Client: What is the target, and where is its site?

Consultant: It is an ester cyclase from Thermomonosporaceae. The site is a largely hydrophobic pocket bordered by helices, strands and loops. Every structure and outcome here is computed, not measured.

Client: The target sequence is: MAVDGDAADAERLGDLLHDAFNAHDHAAEGVFTPDFRSHPLGTTGPEAVTRAWTALHAVHPEARVVVEDLLVDGDRAAVRTSVHGTGTPEPPTILEIVHTRDGRVAEVWGLTDLTSRTPPR

The starting nanobody, numbered sequentially like the target, is: EVQLVESGGGLVQPGGSLRLSCAASGSLGGFNISAWYRQAPGKGRELVAGISNSGSTGYADSVKGRFTISRDNAKNTLYLQMNSLRPEDTAVYYCAFHRLKRGSFGFEEYWGQGTLVTVSS

Structure prediction before any mutation:
């Protein structure tokens, strides 16, 4: 099912990503495609992602992912998220490019160095 | 890389106790969750207990009050103390290590080879 309208697309994708990070095993099939690919991890299928987040929530039940920025263009998005409630002094931050298919997360790219060494003047 | 080696499984009568150990080596830094999973014959692998690098713990409802997860940071060894064992606790127990990969949507995931626990009269 395709996402309709620009504002509705962004809201639906934001909700989808929030659910992806906060889902338990039962909800994961509605969030990820079965052939989901994570390029940073080199994995296929959503199982490793959903298992790890299930373990996180078992240990830190107040942990949650917050979508800090979301830029949507059709079936693609740039997303910046942070993980709260983990007891760390600085919440981990994730910046990724996401592709969706049929209303689910199908593919993700992440970068390990997102800052410039030579800032614009 | 991370290597995990479990030990301590065996045959025990109902009501008995066992202590499982998981020796970890390699790169163990970053935000992480160490966990015990179990898999009974013909069933899926399920989370039993987890502990984060900050020391917070979580347990499956089926083992709360009977099992205790702990970690010796000096020895890089994860433990699972299992008390009041029941026949339904019979399973292969796996040690796992989930580490958040910086700039990624998910966690790296490492597994031991498993140790068998049999609880029978």
């Amino acid at each position: 099912m395709a996402v309709d309208g620009d504002a509705a697309d962004a809201e639906r994708l934001g909700d989808l990503l929030h659910d992806a990070f906060n889902a338990h095993d039962h909800a994961a099939e509605g969030v990820f495609t079965p052939d989901f690919r994570s390029h940073p991890l080199g994995t296929t299928g959503p199982e490793a992602v959903t298992r790890a987040w299930t373990a996180l929530h078992a240990v830190h039940p107040e942990a949650r992912v917050v979508v800090e920025d979301l830029l949507v263009d059709g079936d693609r998005a740039a997303v910046r998220t942070s993980v709260h409630g983990t007891g760390t002094p600085e919440p981990p931050t994730i910046l990724e490019i996401v592709h969706t298919r049929d209303g689910r997360v199908a593919e993700v790219w992440g970068l390990t160095d997102l800052t410039s060494r030579t800032p614009p003047r | 890389e991370v290597q995990l080696v479990e030990s301590g499984g065996g045959l025990v009568q109902p009501g008995g106790s066992l202590r499982l150990s998981c020796a970890a080596s390699g790169s163990l830094g970053g935000f992480n969750i160490s966990a015990w999973y179990r898999q009974a014959p013909g069933k899926g692998r399920e989370l039993v207990a987890g502990i984060s690098n900050s020391g917070s713990t979580g347990y499956a409802d089926s083992v709360k009050g009977r099992f205790t997860i702990s970690r010796d940071n000096a020895k890089n060894t994860l433990y699972l103390q299992m008390n009041s064992l029941r026949p339904e606790d019979t399973a292969v127990y796996y040690c796992a290590f989930h580490r958040l990969k910086r700039g990624s949507f998910g966690f790296e995931e490492y597994w031991g080879q498993g140790t068998l626990v049999t609880v029978s009269s």

True or false: mutating the binder's serine 104 to threonine and phenylalanine 105 to leucine would favor binding.

Consultant: True, as predicted, and this becomes the running best. In CDR3, Ser104 only grazes the target, whereas Thr104 rests against target Pro40 and hydrogen-bonds to Glu96. Leu105 keeps the backbone hydrogen bonds to target Trp53 and Glu96, while trading pocket contacts such as Leu17 for Val65 and Ile94. Either mutation could be responsible.

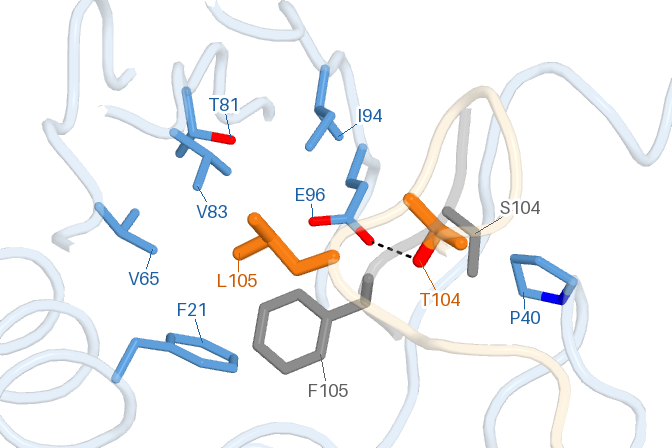
Positions 104 and 105 near target Pro40, Ile94 and Glu96, with old side chains gray, new ones orange and target residues blue. Only one of the repeated predictions is pictured each time, with dashes for its possible hydrogen bonds; the text goes by what most predictions agree on, which may be fewer bonds.

Client: Is asparagine 32 to tyrosine, with leucine 105 to phenylalanine, bad news for binding?

Consultant: Yes, the prediction is worse. Neither residue at CDR1 position 32 makes steady contact. Phe105 reaches target Val83 but loses Phe21 and both backbone hydrogen bonds, which may explain the decline.

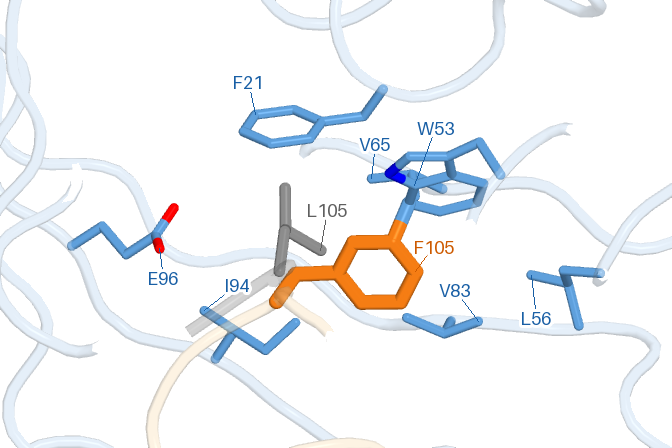
Leucine 105 to phenylalanine among target Phe21, Trp53, Val83 and Glu96.

Client: Would you expect serine 52 to lysine and glutamate 108 to valine to help engagement?

Consultant: No, they should hinder it greatly. In CDR2, Ser52 hydrogen-bonds to target His60; lysine lies against Val59 and His60 without that bond, perhaps too long for the spot. Binder position 108 only brushes target Leu41 either way.

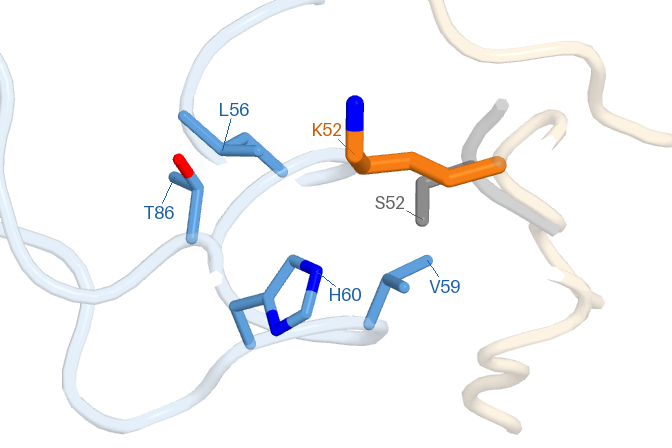
Serine 52 to lysine beside target Val59 and His60.

Client: Is binding preserved, improved or reduced following threonine 104 to valine and glutamate 109 to arginine?

Consultant: Sharply reduced in the prediction, with no reliable pose to inspect. Valine lacks the hydroxyl that can bond to target Glu96. Arginine replaces a salt bridge to target Arg51 with a like charge, so repulsion is plausible.

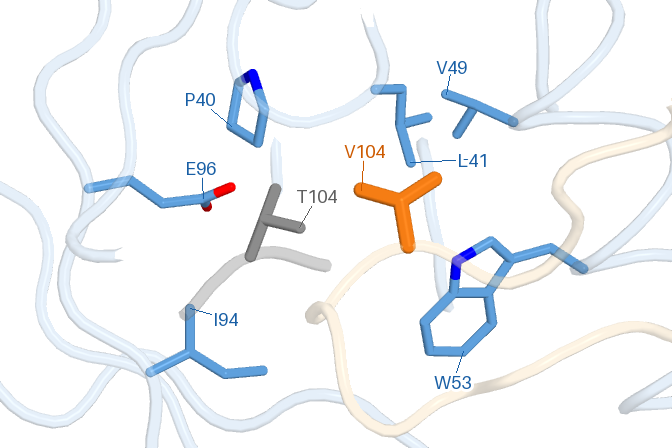
Threonine 104 to valine, laid onto the earlier pose, near target Pro40 and Glu96.

Client: True or false: histidine 98 to tyrosine with threonine 104 to aspartate would favor binding.

Consultant: False; predicted binding suffers. Tyr98 in CDR3 extends histidine's contact with target Ala52 to Ala55. Asp104 hydrogen-bonds to target Ser38 but brings a negative charge near Glu96, possibly the problem, and binder Leu105 loses some pocket contacts.

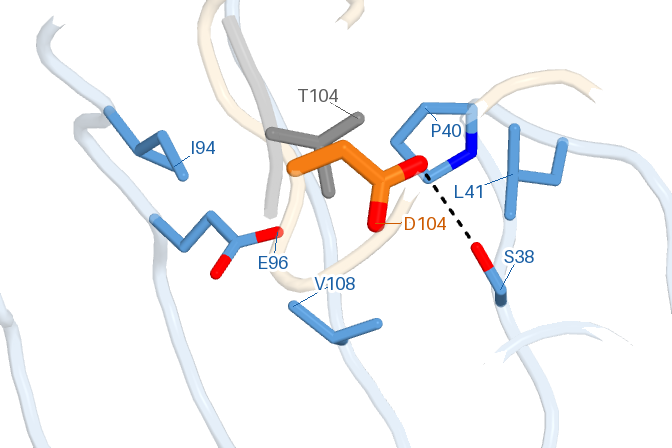
Threonine 104 to aspartate near target Ser38, Pro40 and Glu96.

Client: Are leucine 100 to valine and arginine 102 to tyrosine bad news?

Consultant: Yes, according to the prediction. The shorter Val100 loses leucine's contact with target Pro92. Tyr102 meets target Pro40 and Leu111, where arginine hardly engaged, but the pose shifts and binder Thr104 loses its hold on target Pro40 and Glu96.

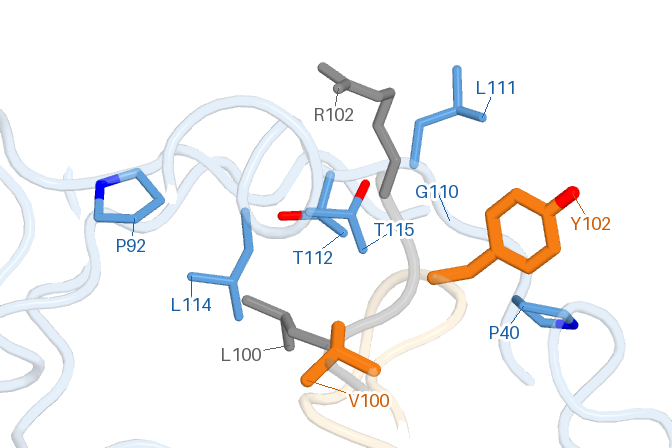
Leucine 100 to valine and arginine 102 to tyrosine near target Pro40, Pro92 and Leu111.

Client: Should serine 52 to arginine and lysine 101 to tryptophan help?

Consultant: No, they are expected to hinder engagement severely. Arg52 keeps a hydrogen bond to target His60 and adds one to the Thr86 backbone, so its contacts don't explain the drop. Lys101 lies against target Pro40 and Leu41, whereas tryptophan leaves both and just skims Thr112, a possible cost.

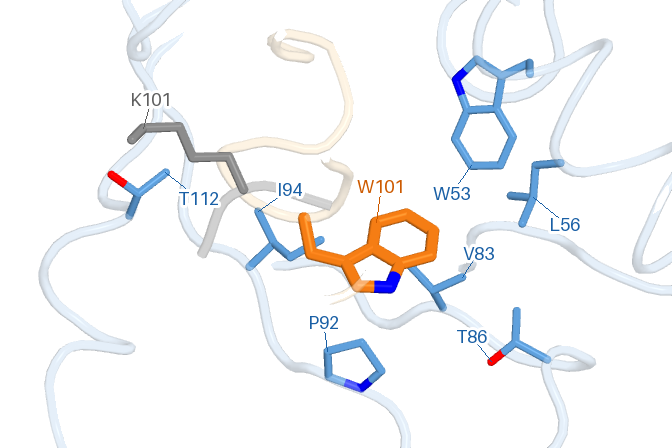
Lysine 101 to tryptophan, with target Pro92, Ile94 and Thr112.

Client: How does binding fare following phenylalanine 31 to leucine and glycine 106 to leucine?

Consultant: Predicted binding improves, making this the running best. In CDR1, Leu31 keeps only target Thr86 from the ring's wider contacts. Leu106 covers target Pro40, Leu41 and Val49, a hydrophobic patch glycine has no side chain to fill. Binder Gly103 also gains a backbone hydrogen bond with target Leu95. These gains may outweigh the losses, which include binder Thr104's bond to target Glu96.

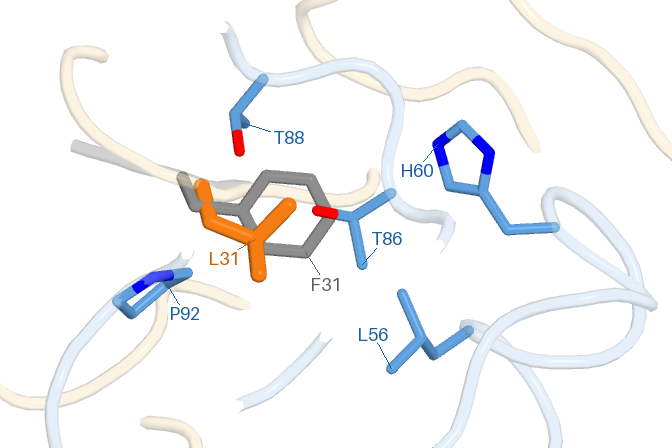
Phenylalanine 31 to leucine near target Leu56, His60, Thr86 and Thr88.

Client: True or false: asparagine 53 to glutamate with serine 54 to glycine would favor binding.

Consultant: False; predicted binding is about unchanged, so the running best stays. These CDR2 residues give up a faint touch on target Thr88 and contact with Gly87. Binder Ser52 also lets go of target His60, suggesting that its hydrogen bond is dispensable.

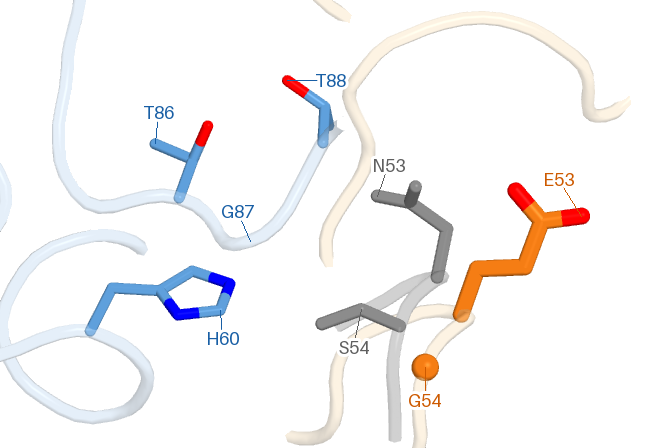
Asparagine 53 to glutamate and serine 54 to glycine near target Gly87 and Thr88.

Client: Is histidine 98 to phenylalanine, with threonine 104 to serine, bad news?

Consultant: Yes, modelled binding weakens. Phe98 adds target Arg51 and Ala55, while the binder's framework Tyr37 loses Arg51. Ser104 restores the hydrogen bond to target Glu96 but loses packing against Pro40 and Gly110, hinting that threonine's methyl group matters.

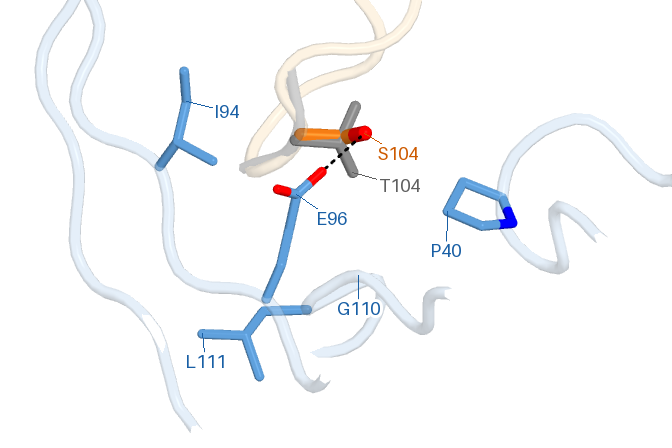
Threonine 104 to serine near target Pro40, Glu96 and Gly110.

Client: Would you expect threonine 57 to arginine and leucine 106 to arginine to help?

Consultant: No, they should hinder engagement. Binder position 57 remains peripheral. Arg106 forms a salt bridge with target Glu96 and keeps Pro40 and Leu41, but exchanges Val49 for Val108. Placing a charge on this greasy patch may cost more than the bridge repays.

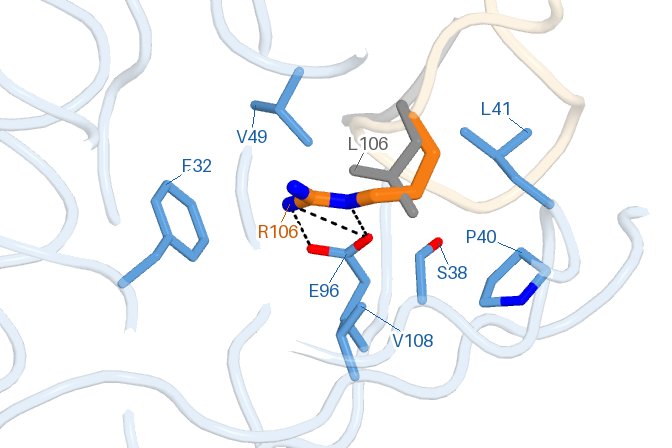
Leucine 106 to arginine among target Pro40, Leu41, Val49 and Glu96.

Client: Is binding preserved following arginine 102 to phenylalanine and threonine 104 to methionine?

Consultant: No, the prediction has it reduced. Phe102 settles on target Leu111 and Thr112, which arginine only grazes. Met104 leaves target Pro40 for the pocket around Phe21 and Trp53. The loop apparently rearranges, giving up contacts with target Pro92 and Leu95.

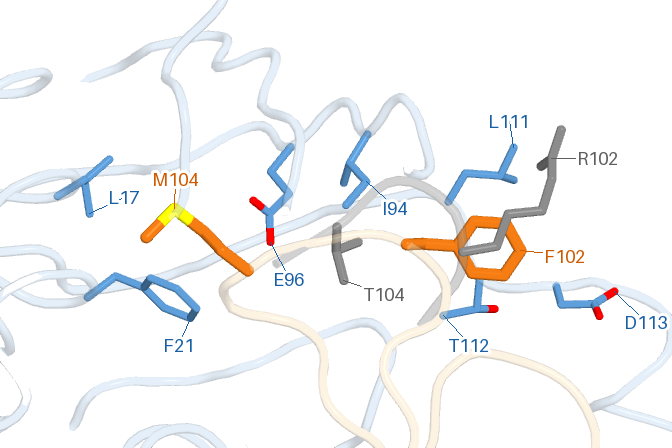
Arginine 102 to phenylalanine and threonine 104 to methionine near target Phe21 and Leu111, with the old binder laid onto the new pose.

Client: True or false: isoleucine 51 to aspartate with phenylalanine 107 to asparagine would favor binding.

Consultant: False; predicted binding is far worse. Phe107 covers target Ala52, Trp53 and Leu56, while the small, polar asparagine keeps only Ala52. Binder position 51 scarcely meets the target, but this isoleucine usually faces a nanobody's core, so aspartate might also disturb the fold.

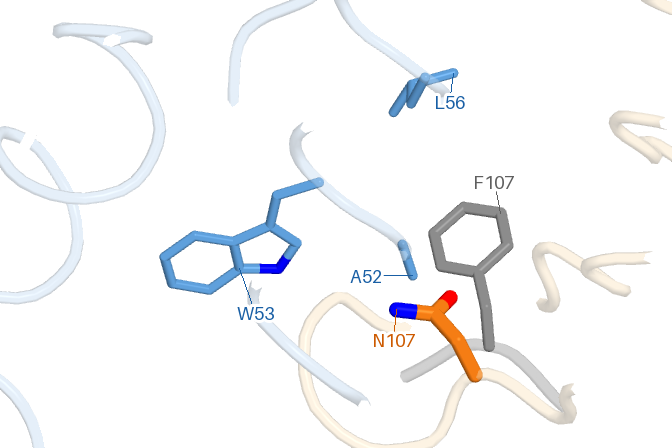
Phenylalanine 107 to asparagine beside target Ala52, Trp53 and Leu56.

Client: Are asparagine 32 to tyrosine and asparagine 53 to serine bad news?

Consultant: Neither good nor bad in the prediction, and the running best stands. Both asparagines contribute little contact, and neither replacement engages steadily, which fits positions outside the main interface.

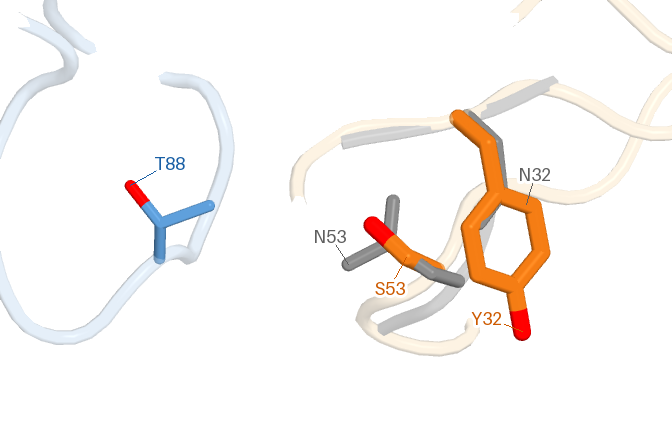
Asparagine 32 to tyrosine and asparagine 53 to serine, with target Thr88.

Client: Would you expect histidine 98 to tyrosine and leucine 105 to phenylalanine to help?

Consultant: Yes, they should, and this becomes the running best. Tyr98 again adds target Ala55. Phe105 loses target Trp53 but gains Leu56 and Val83, this time keeping Phe21 and the backbone bond to Glu96. Each mutation appeared earlier in a worse variant, so their partners and surroundings seem to matter.

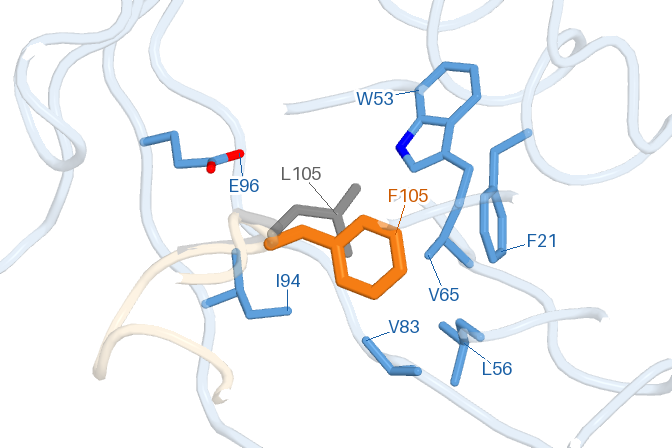
Leucine 105 to phenylalanine among target Phe21, Leu56, Val83 and Glu96.

Client: Is binding preserved, improved or reduced following glycine 50 to threonine and phenylalanine 105 to leucine?

Consultant: Reduced, as modelled. Thr50, like glycine, only skirts the target near Val59. Leu105 regains the backbone bond to target Trp53 but loses Phe21, Leu56 and Val83, so the ring probably fills the pocket better in this setting.

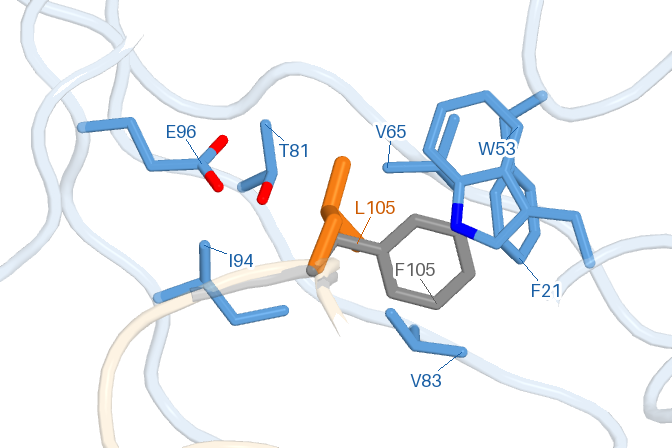
Phenylalanine 105 to leucine among target Phe21, Trp53, Val65 and Val83.

Client: Which design is best overall?

Consultant: The one carrying Leu31, Tyr98, Thr104 and Leu106, with the original Phe105 restored. It is predicted to bind far better than the start, with a confidently modelled interface.

Its sequence is: EVQLVESGGGLVQPGGSLRLSCAASGSLGGLNISAWYRQAPGKGRELVAGISNSGSTGYADSVKGRFTISRDNAKNTLYLQMNSLRPEDTAVYYCAFYRLKRGTFLFEEYWGQGTLVTVSS

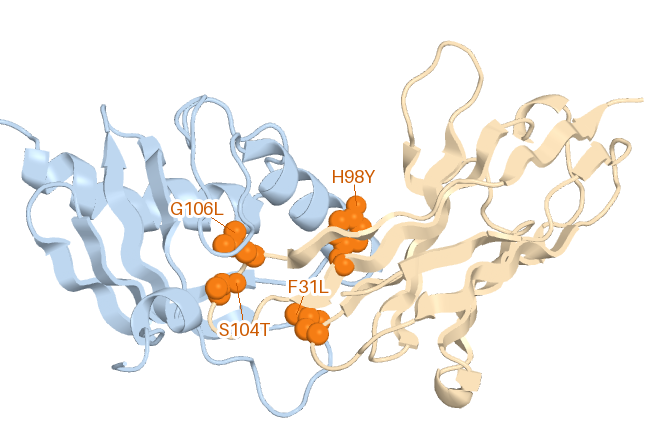
The final complex, with the target pale blue, the binder pale orange and side chains that differ from the start as orange spheres.

Client: What does this target want from a binder?

Consultant: The predictions favor a largely hydrophobic CDR3, though paired mutations leave individual credit uncertain. Binder position 105 wants a large nonpolar side chain in the pocket, here phenylalanine, with its backbone bonded to target Glu96. Leu106 suits target Pro40 and Leu41, while Phe107 and Tyr98 cover the helix around target Ala52. Small, branched Thr104 and long Lys101 meet target Pro40, Leu100 reaches target Pro92, and acidic Glu109 pairs with target Arg51. Binder positions 32, 53 and 54 look tolerant.

The predictions argue against long basic residues at binder position 52, aromatics at 102, an acid at 104, arginine at 106 or 109, and a small polar residue at 107. Extra hydrogen bonds or salt bridges seem a poor trade when they disturb the loop's hydrophobic fit.